Let's begin with a phenylalanine. It sits on a helix of our target, next to a leucine and a turn away from an isoleucine, and its large aromatic ring makes a handy landmark. The target is a type II toxin-antitoxin mRNA interferase of the RelE/StbE family, from Epsilonproteobacteria.

Here is its sequence: MLDIAIHKTFTKDVKKAKLNPTNSAKLFMYISLLLNGEELPSQSKDHDLTGTYQDTREFHISGDLLVVYRIEENTLELLRLGTHSQLFK

Our binder is a nanobody of 123 residues, which starts like this: QWQLVESGGGLVQAGGSLRLSCTASGFTVSDALVGWYRQTAGNEREWVAFIGVGEPIIYADSVKGRFTISRDNAKNTVYLQMNSLKPEDTAVYYCAANDPERGIVRISSMAYWGQGTPVTVSS

Every structure and binding effect I describe is predicted by computer, and none is measured at the bench. Numbering runs straight along each chain, with no antibody scheme, so our landmark is target F28. Each variant makes a replacement in the best design so far and is compared with it.

## Variant 1: E55->G

E55->G removes an acidic side chain from the binder's CDR2 loop. The starting design has no reliable placement on the target, so we can't say what E55 touches. Predicted binding is about the same. The glycine finds no lasting contact, and we keep the starting design.

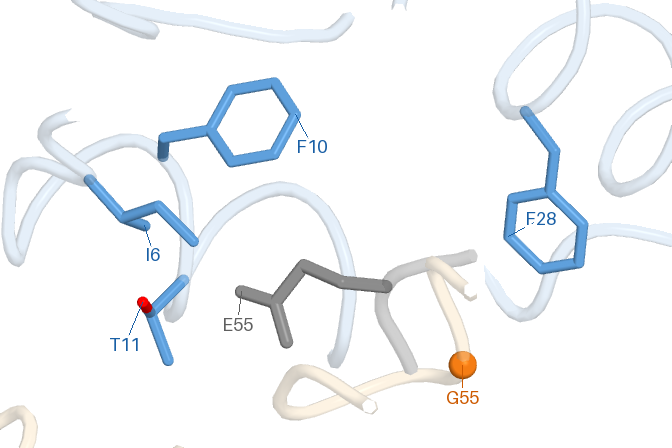
Here is E55->G, with the old side chain in gray, the new residue in orange, and target I6, F10, T11 and F28 in blue. Only one of the repeated predictions is pictured each time, with dashes for its possible hydrogen bonds; the discussion ignores those that don't recur across predictions.

## Variant 2: L33->I

In CDR1, L33->I moves the branch point of a hydrophobic side chain whose partners are likewise unknown. The predicted effect is neutral. The binder's placement stays uncertain, and L33 remains.

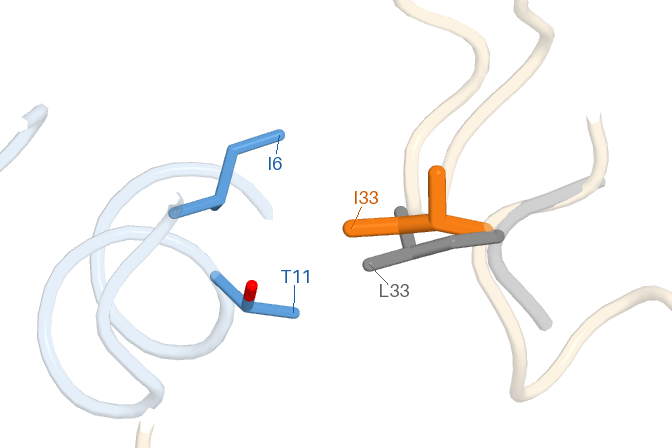
L33->I appears with target I6 and T11.

## Variant 3: R106->L

Over in CDR3, R106->L trades a long, positive side chain, with no contacts we can yet assign, for a shorter, oily one. This is a poorer predicted binder. Neither version docks convincingly, so contacts can't tell us why, and we keep the arginine.

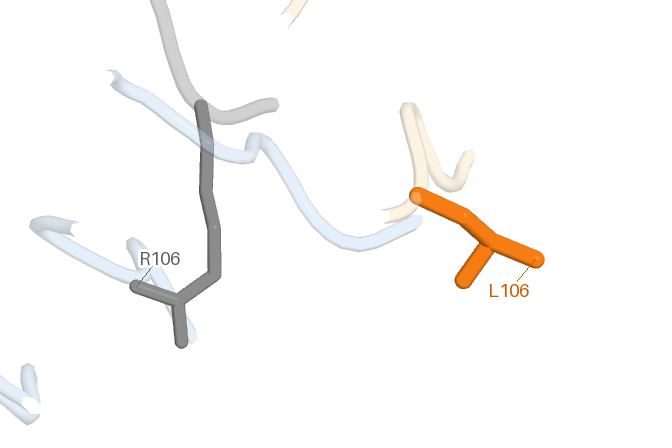
R106->L is shown with the old binder laid onto the new pose and no target residue near enough to draw.

## Variant 4: Y59->K

Y59->K puts a flexible, charged lysine in place of a CDR2 aromatic ring, again with no known partner. Expected binding hardly moves. We still have no trustworthy arrangement of the two proteins, and Y59 stays.

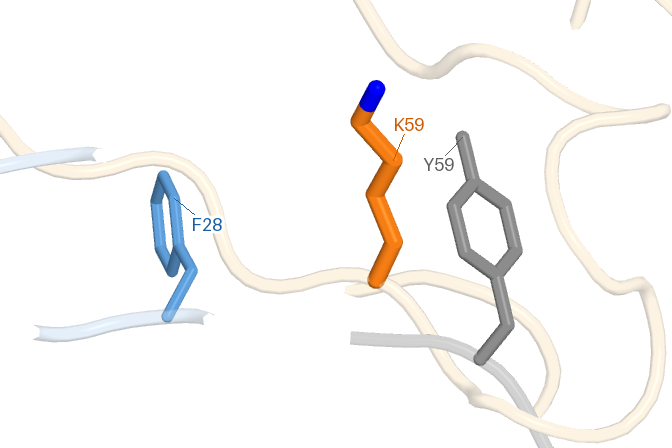
This view shows Y59->K and target F28.

## Variant 5: R106->G

R106->G takes away the whole side chain of that CDR3 arginine, whose contacts are still undefined. The variant is expected to be a weaker binder, and we leave it behind. Glycine may make the loop floppier, but without a settled complex that is only a guess.

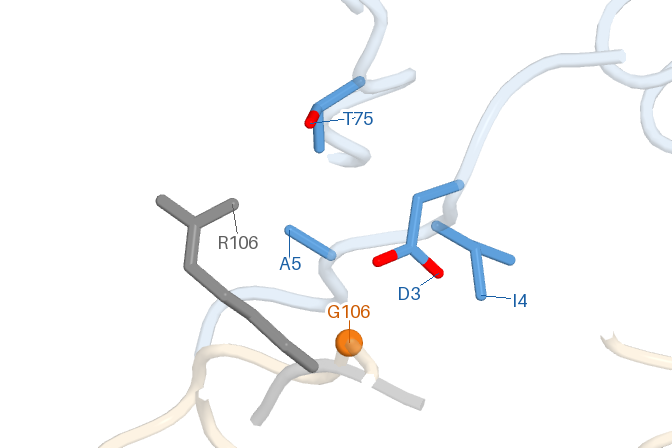
R106->G is drawn with target D3, I4, A5 and T75.

## Variant 6: E101->D

E101->D shortens an acidic CDR3 side chain by one carbon, and here too the old contacts are unknown. The prediction is essentially unchanged. The docking remains unresolved, so we stay with the starting design.

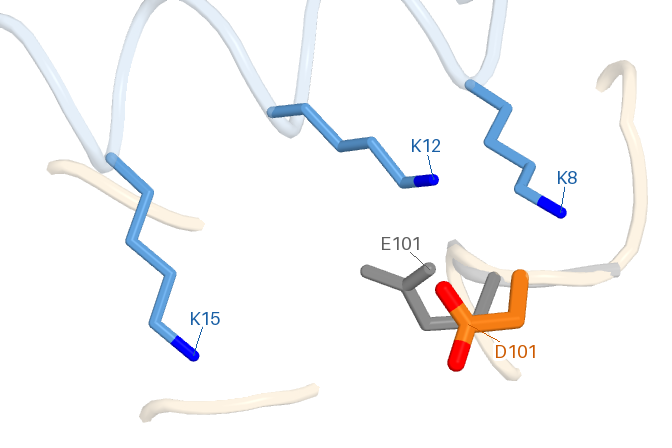
We see E101->D with target K8, K12 and K15.

## Variant 7: P56->F

Back in CDR2, P56->F swaps a small, rigid proline with no established contacts for a large aromatic residue. The replacement is predicted to stabilize the complex, and this becomes the best design so far.

Now we have an interface to read. Binder F56 nestles against target I6, F10, L27, I31 and L78, a hydrophobic patch where strands and helices meet. The ring probably covers oily surface that proline cannot reach, and burying such surface away from water is generally favorable.

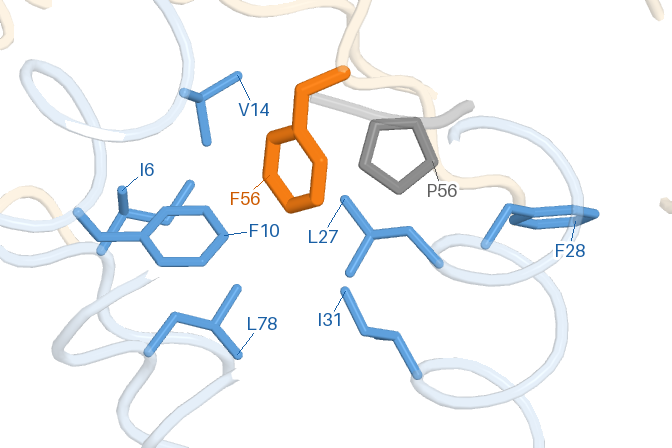
P56->F is shown among target I6, F10, V14, L27, F28, I31 and L78.

## Variant 8: S108->D

With F56 carried forward, we come to S108->D in CDR3. The serine hydrogen-bonds to target D3 through both its backbone and its side chain. The predicted effect is negative. The binder no longer has a well-defined position, plausibly because aspartate replaces a hydrogen-bond donor with a negative charge facing another negative charge. We keep S108.

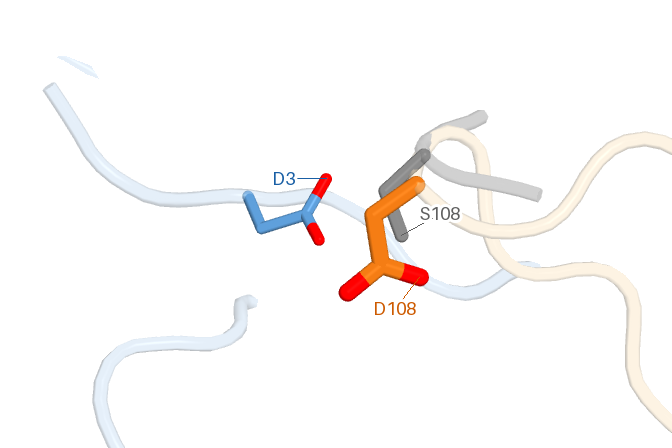
Here S108->D appears with target D3.

## Variant 9: I107->H

Next door, I107->H introduces a polar ring. The isoleucine rests against target I4, and their backbones hydrogen-bond as neighboring strands do in a sheet. This variant is expected to be a much weaker binder, and it is dropped. No dependable docking survives. Histidine has the same backbone groups, so I infer that the side chain's fit helps hold that pairing in place.

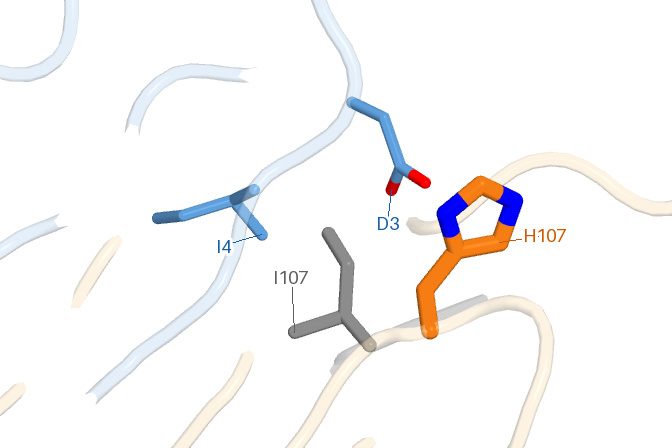
I107->H is drawn with target D3 and I4.

## Variant 10: R106->T

R106->T brings in a short, branched, polar residue where, as we can now see, the arginine lies against target A5. The result is a poorer predicted binder, so R106 stays. Threonine still touches A5, which leaves the loss unexplained by contacts. Like leucine and glycine, it may simply offer too little reach.

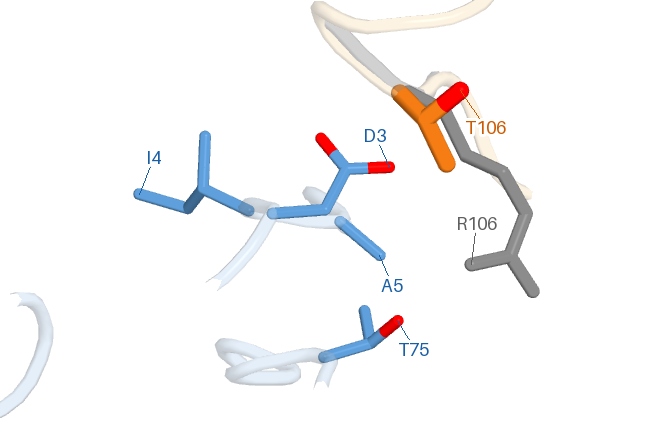
This is R106->T with target D3, I4, A5 and T75.

## Variant 11: I107->Y

I107->Y puts a bulky aromatic in place of the isoleucine that pairs with target I4. It is predicted to destabilize the complex severely, and we discard it. The binder's placement becomes uncertain again. Tyrosine has plenty of nonpolar surface, so shape seems to matter here too.

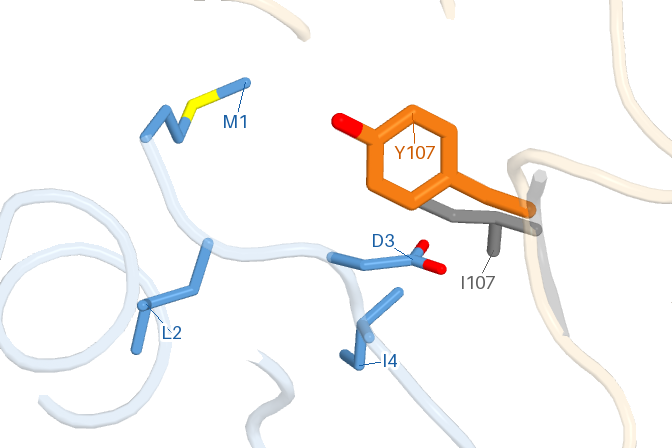
I107->Y appears alongside target M1, L2, D3 and I4.

## Variant 12: I107->E

I107->E places a negative charge at that same contact with target I4. The predicted effect is strongly negative, and I107 stays. Once more there is no credible docked structure. Glutamate is costly to bury, and target D3 is nearby, but charge can't account for histidine and tyrosine. The likelier common thread is the loss of a compact, hydrophobic side chain that favors a strand.

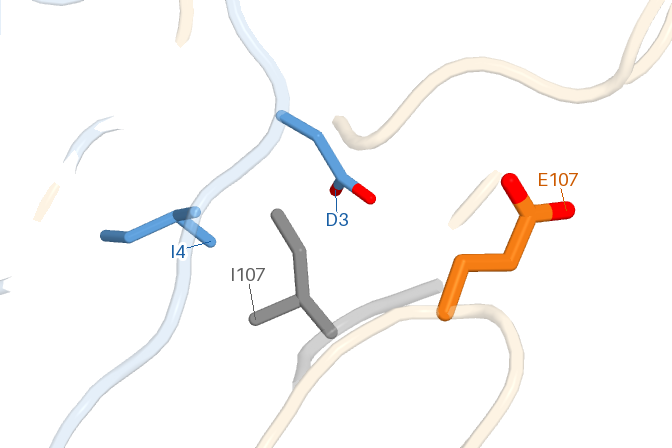
We see I107->E with target D3 and I4.

## Variant 13: G52->N

G52->N adds an amide side chain in CDR2, where the glycine makes no consistent contact with the target. This is a better predicted binder, and N52 joins F56 in the best design so far.

The asparagine hydrogen-bonds to target T11, on a helix bordering the hydrophobic patch. Elsewhere, binder E101 loses its salt bridge with target K8. An amide suits a threonine hydroxyl, and the new bond, perhaps with a less flexible loop, seems to outweigh that loss.

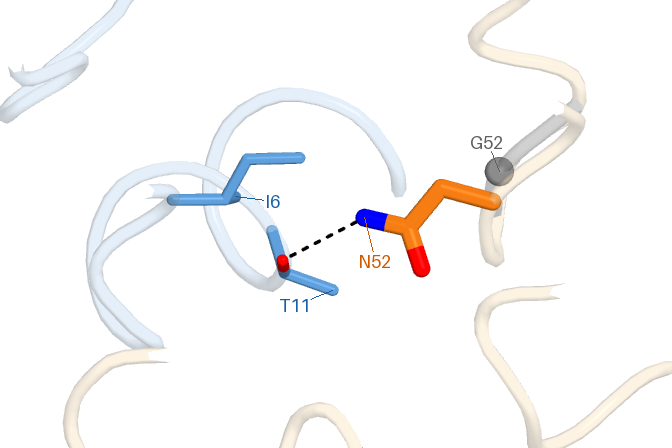
G52->N is shown with target I6 and T11.

## Variant 14: I57->L

I57->L rearranges the branching of a CDR2 side chain that only grazes target F28. The variant is a far poorer predicted binder, and we keep I57.

Leucine grazes F28 too, and binder R106 even gains a hydrogen bond to target T75, so the contacts don't explain the drop. Possibly isoleucine, which branches close to the backbone, helps shape the segment that presents F56.

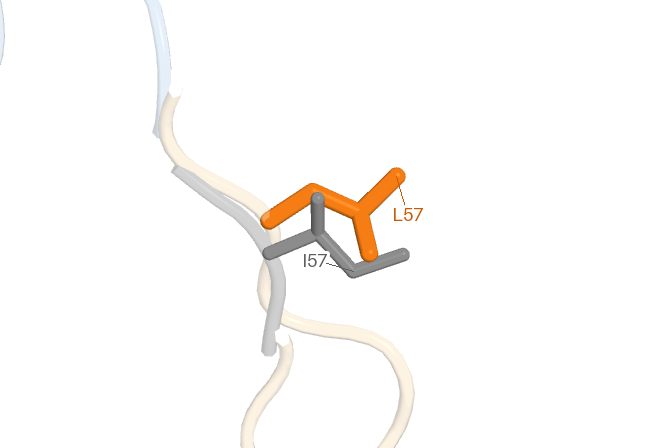
I57->L is shown with no target residue close enough to include.

## Variant 15: I58->Q

One position along, I58->Q puts a polar glutamine where isoleucine leans on target F28 and I31. The predicted effect is positive, and we carry Q58 forward in the best design so far.

Glutamine keeps both contacts and adds hydrogen bonds to target S32 and the backbone of F28. It probably suits this mixed surface because its carbon stem can cover hydrophobic residues while its amide tip reaches polar groups.

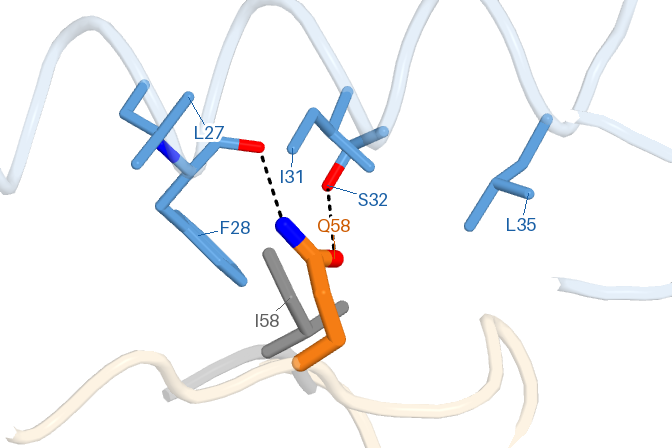
Here is I58->Q with target L27, F28, I31, S32 and L35.

## Variant 16: D31->E

In CDR1, D31->E lengthens an acidic side chain that just brushes target K15. Predicted binding stays level, so D31 remains. The glutamate does form a salt bridge with K15. Such a pair may gain little overall, since both flexible side chains give up motion and contact with water.

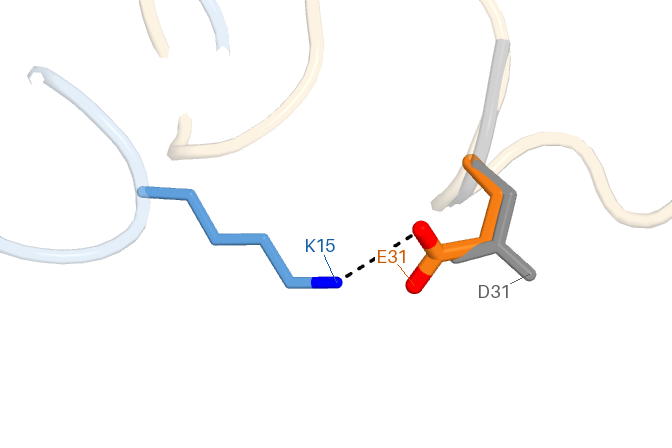
D31->E is drawn with target K15.

## Variant 17: R106->Y

R106->Y exchanges the arginine lying against target A5 for an uncharged aromatic. The variant is expected to bind about as well, and we retain R106. Tyrosine touches both A5 and T75 of the target. Set beside leucine, glycine and threonine, which were tried in earlier designs, this suggests that a large side chain with a polar end matters more than positive charge.

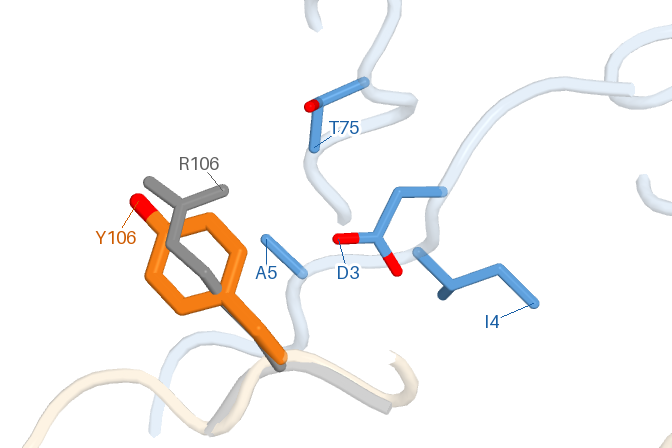
R106->Y appears with target D3, I4, A5 and T75.

## What this target wants

The best design overall carries G52->N/P56->F/I58->Q, all in CDR2. It is expected to be a much stronger binder than the start, and its interface is modelled with confidence.

Here is its sequence: QWQLVESGGGLVQAGGSLRLSCTASGFTVSDALVGWYRQTAGNEREWVAFINVGEFIQYADSVKGRFTISRDNAKNTVYLQMNSLKPEDTAVYYCAANDPERGIVRISSMAYWGQGTPVTVSS

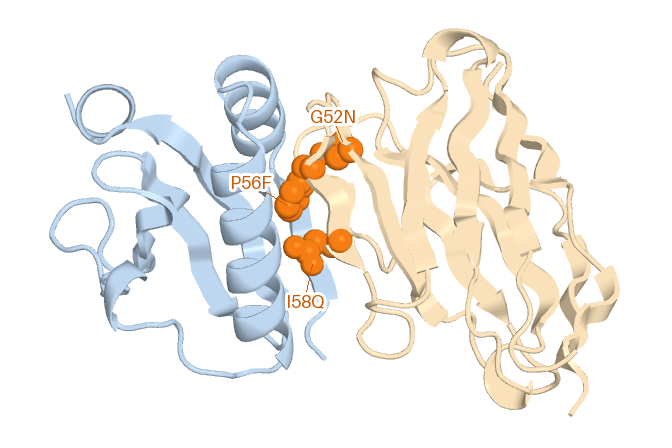
The whole final complex has the target in pale blue, the binder in pale orange, and the side chains that differ from the start as orange spheres.

So what do the predictions favor? First, a large hydrophobic side chain, here phenylalanine, at binder position 56, covering target I6, F10, L27, I31 and L78. Around it they favor neutral amides: N52 for target T11, and Q58 for target F28 and S32. Binder Y59 and K64 also rest on our landmark F28, while L33 and F50 meet target I6.

Second, they favor a CDR3 that runs along the target like an extra strand. Binder G103, V105 and I107 pair backbone to backbone with target K8, I6 and I4, respectively. That stretch does best with isoleucine at 107, serine at 108 facing target D3, and a large residue such as arginine or tyrosine at 106.

The predictions argue against polar rings or a negative charge at 107, an acid at 108, and smaller residues at 106. They also disfavor leucine at 57, although that position hardly meets the target, and they give no clear reward for an added salt bridge to target K15. The binder they prefer covers the hydrophobic patch, hydrogen-bonds around its rim, and keeps the strand pairing intact.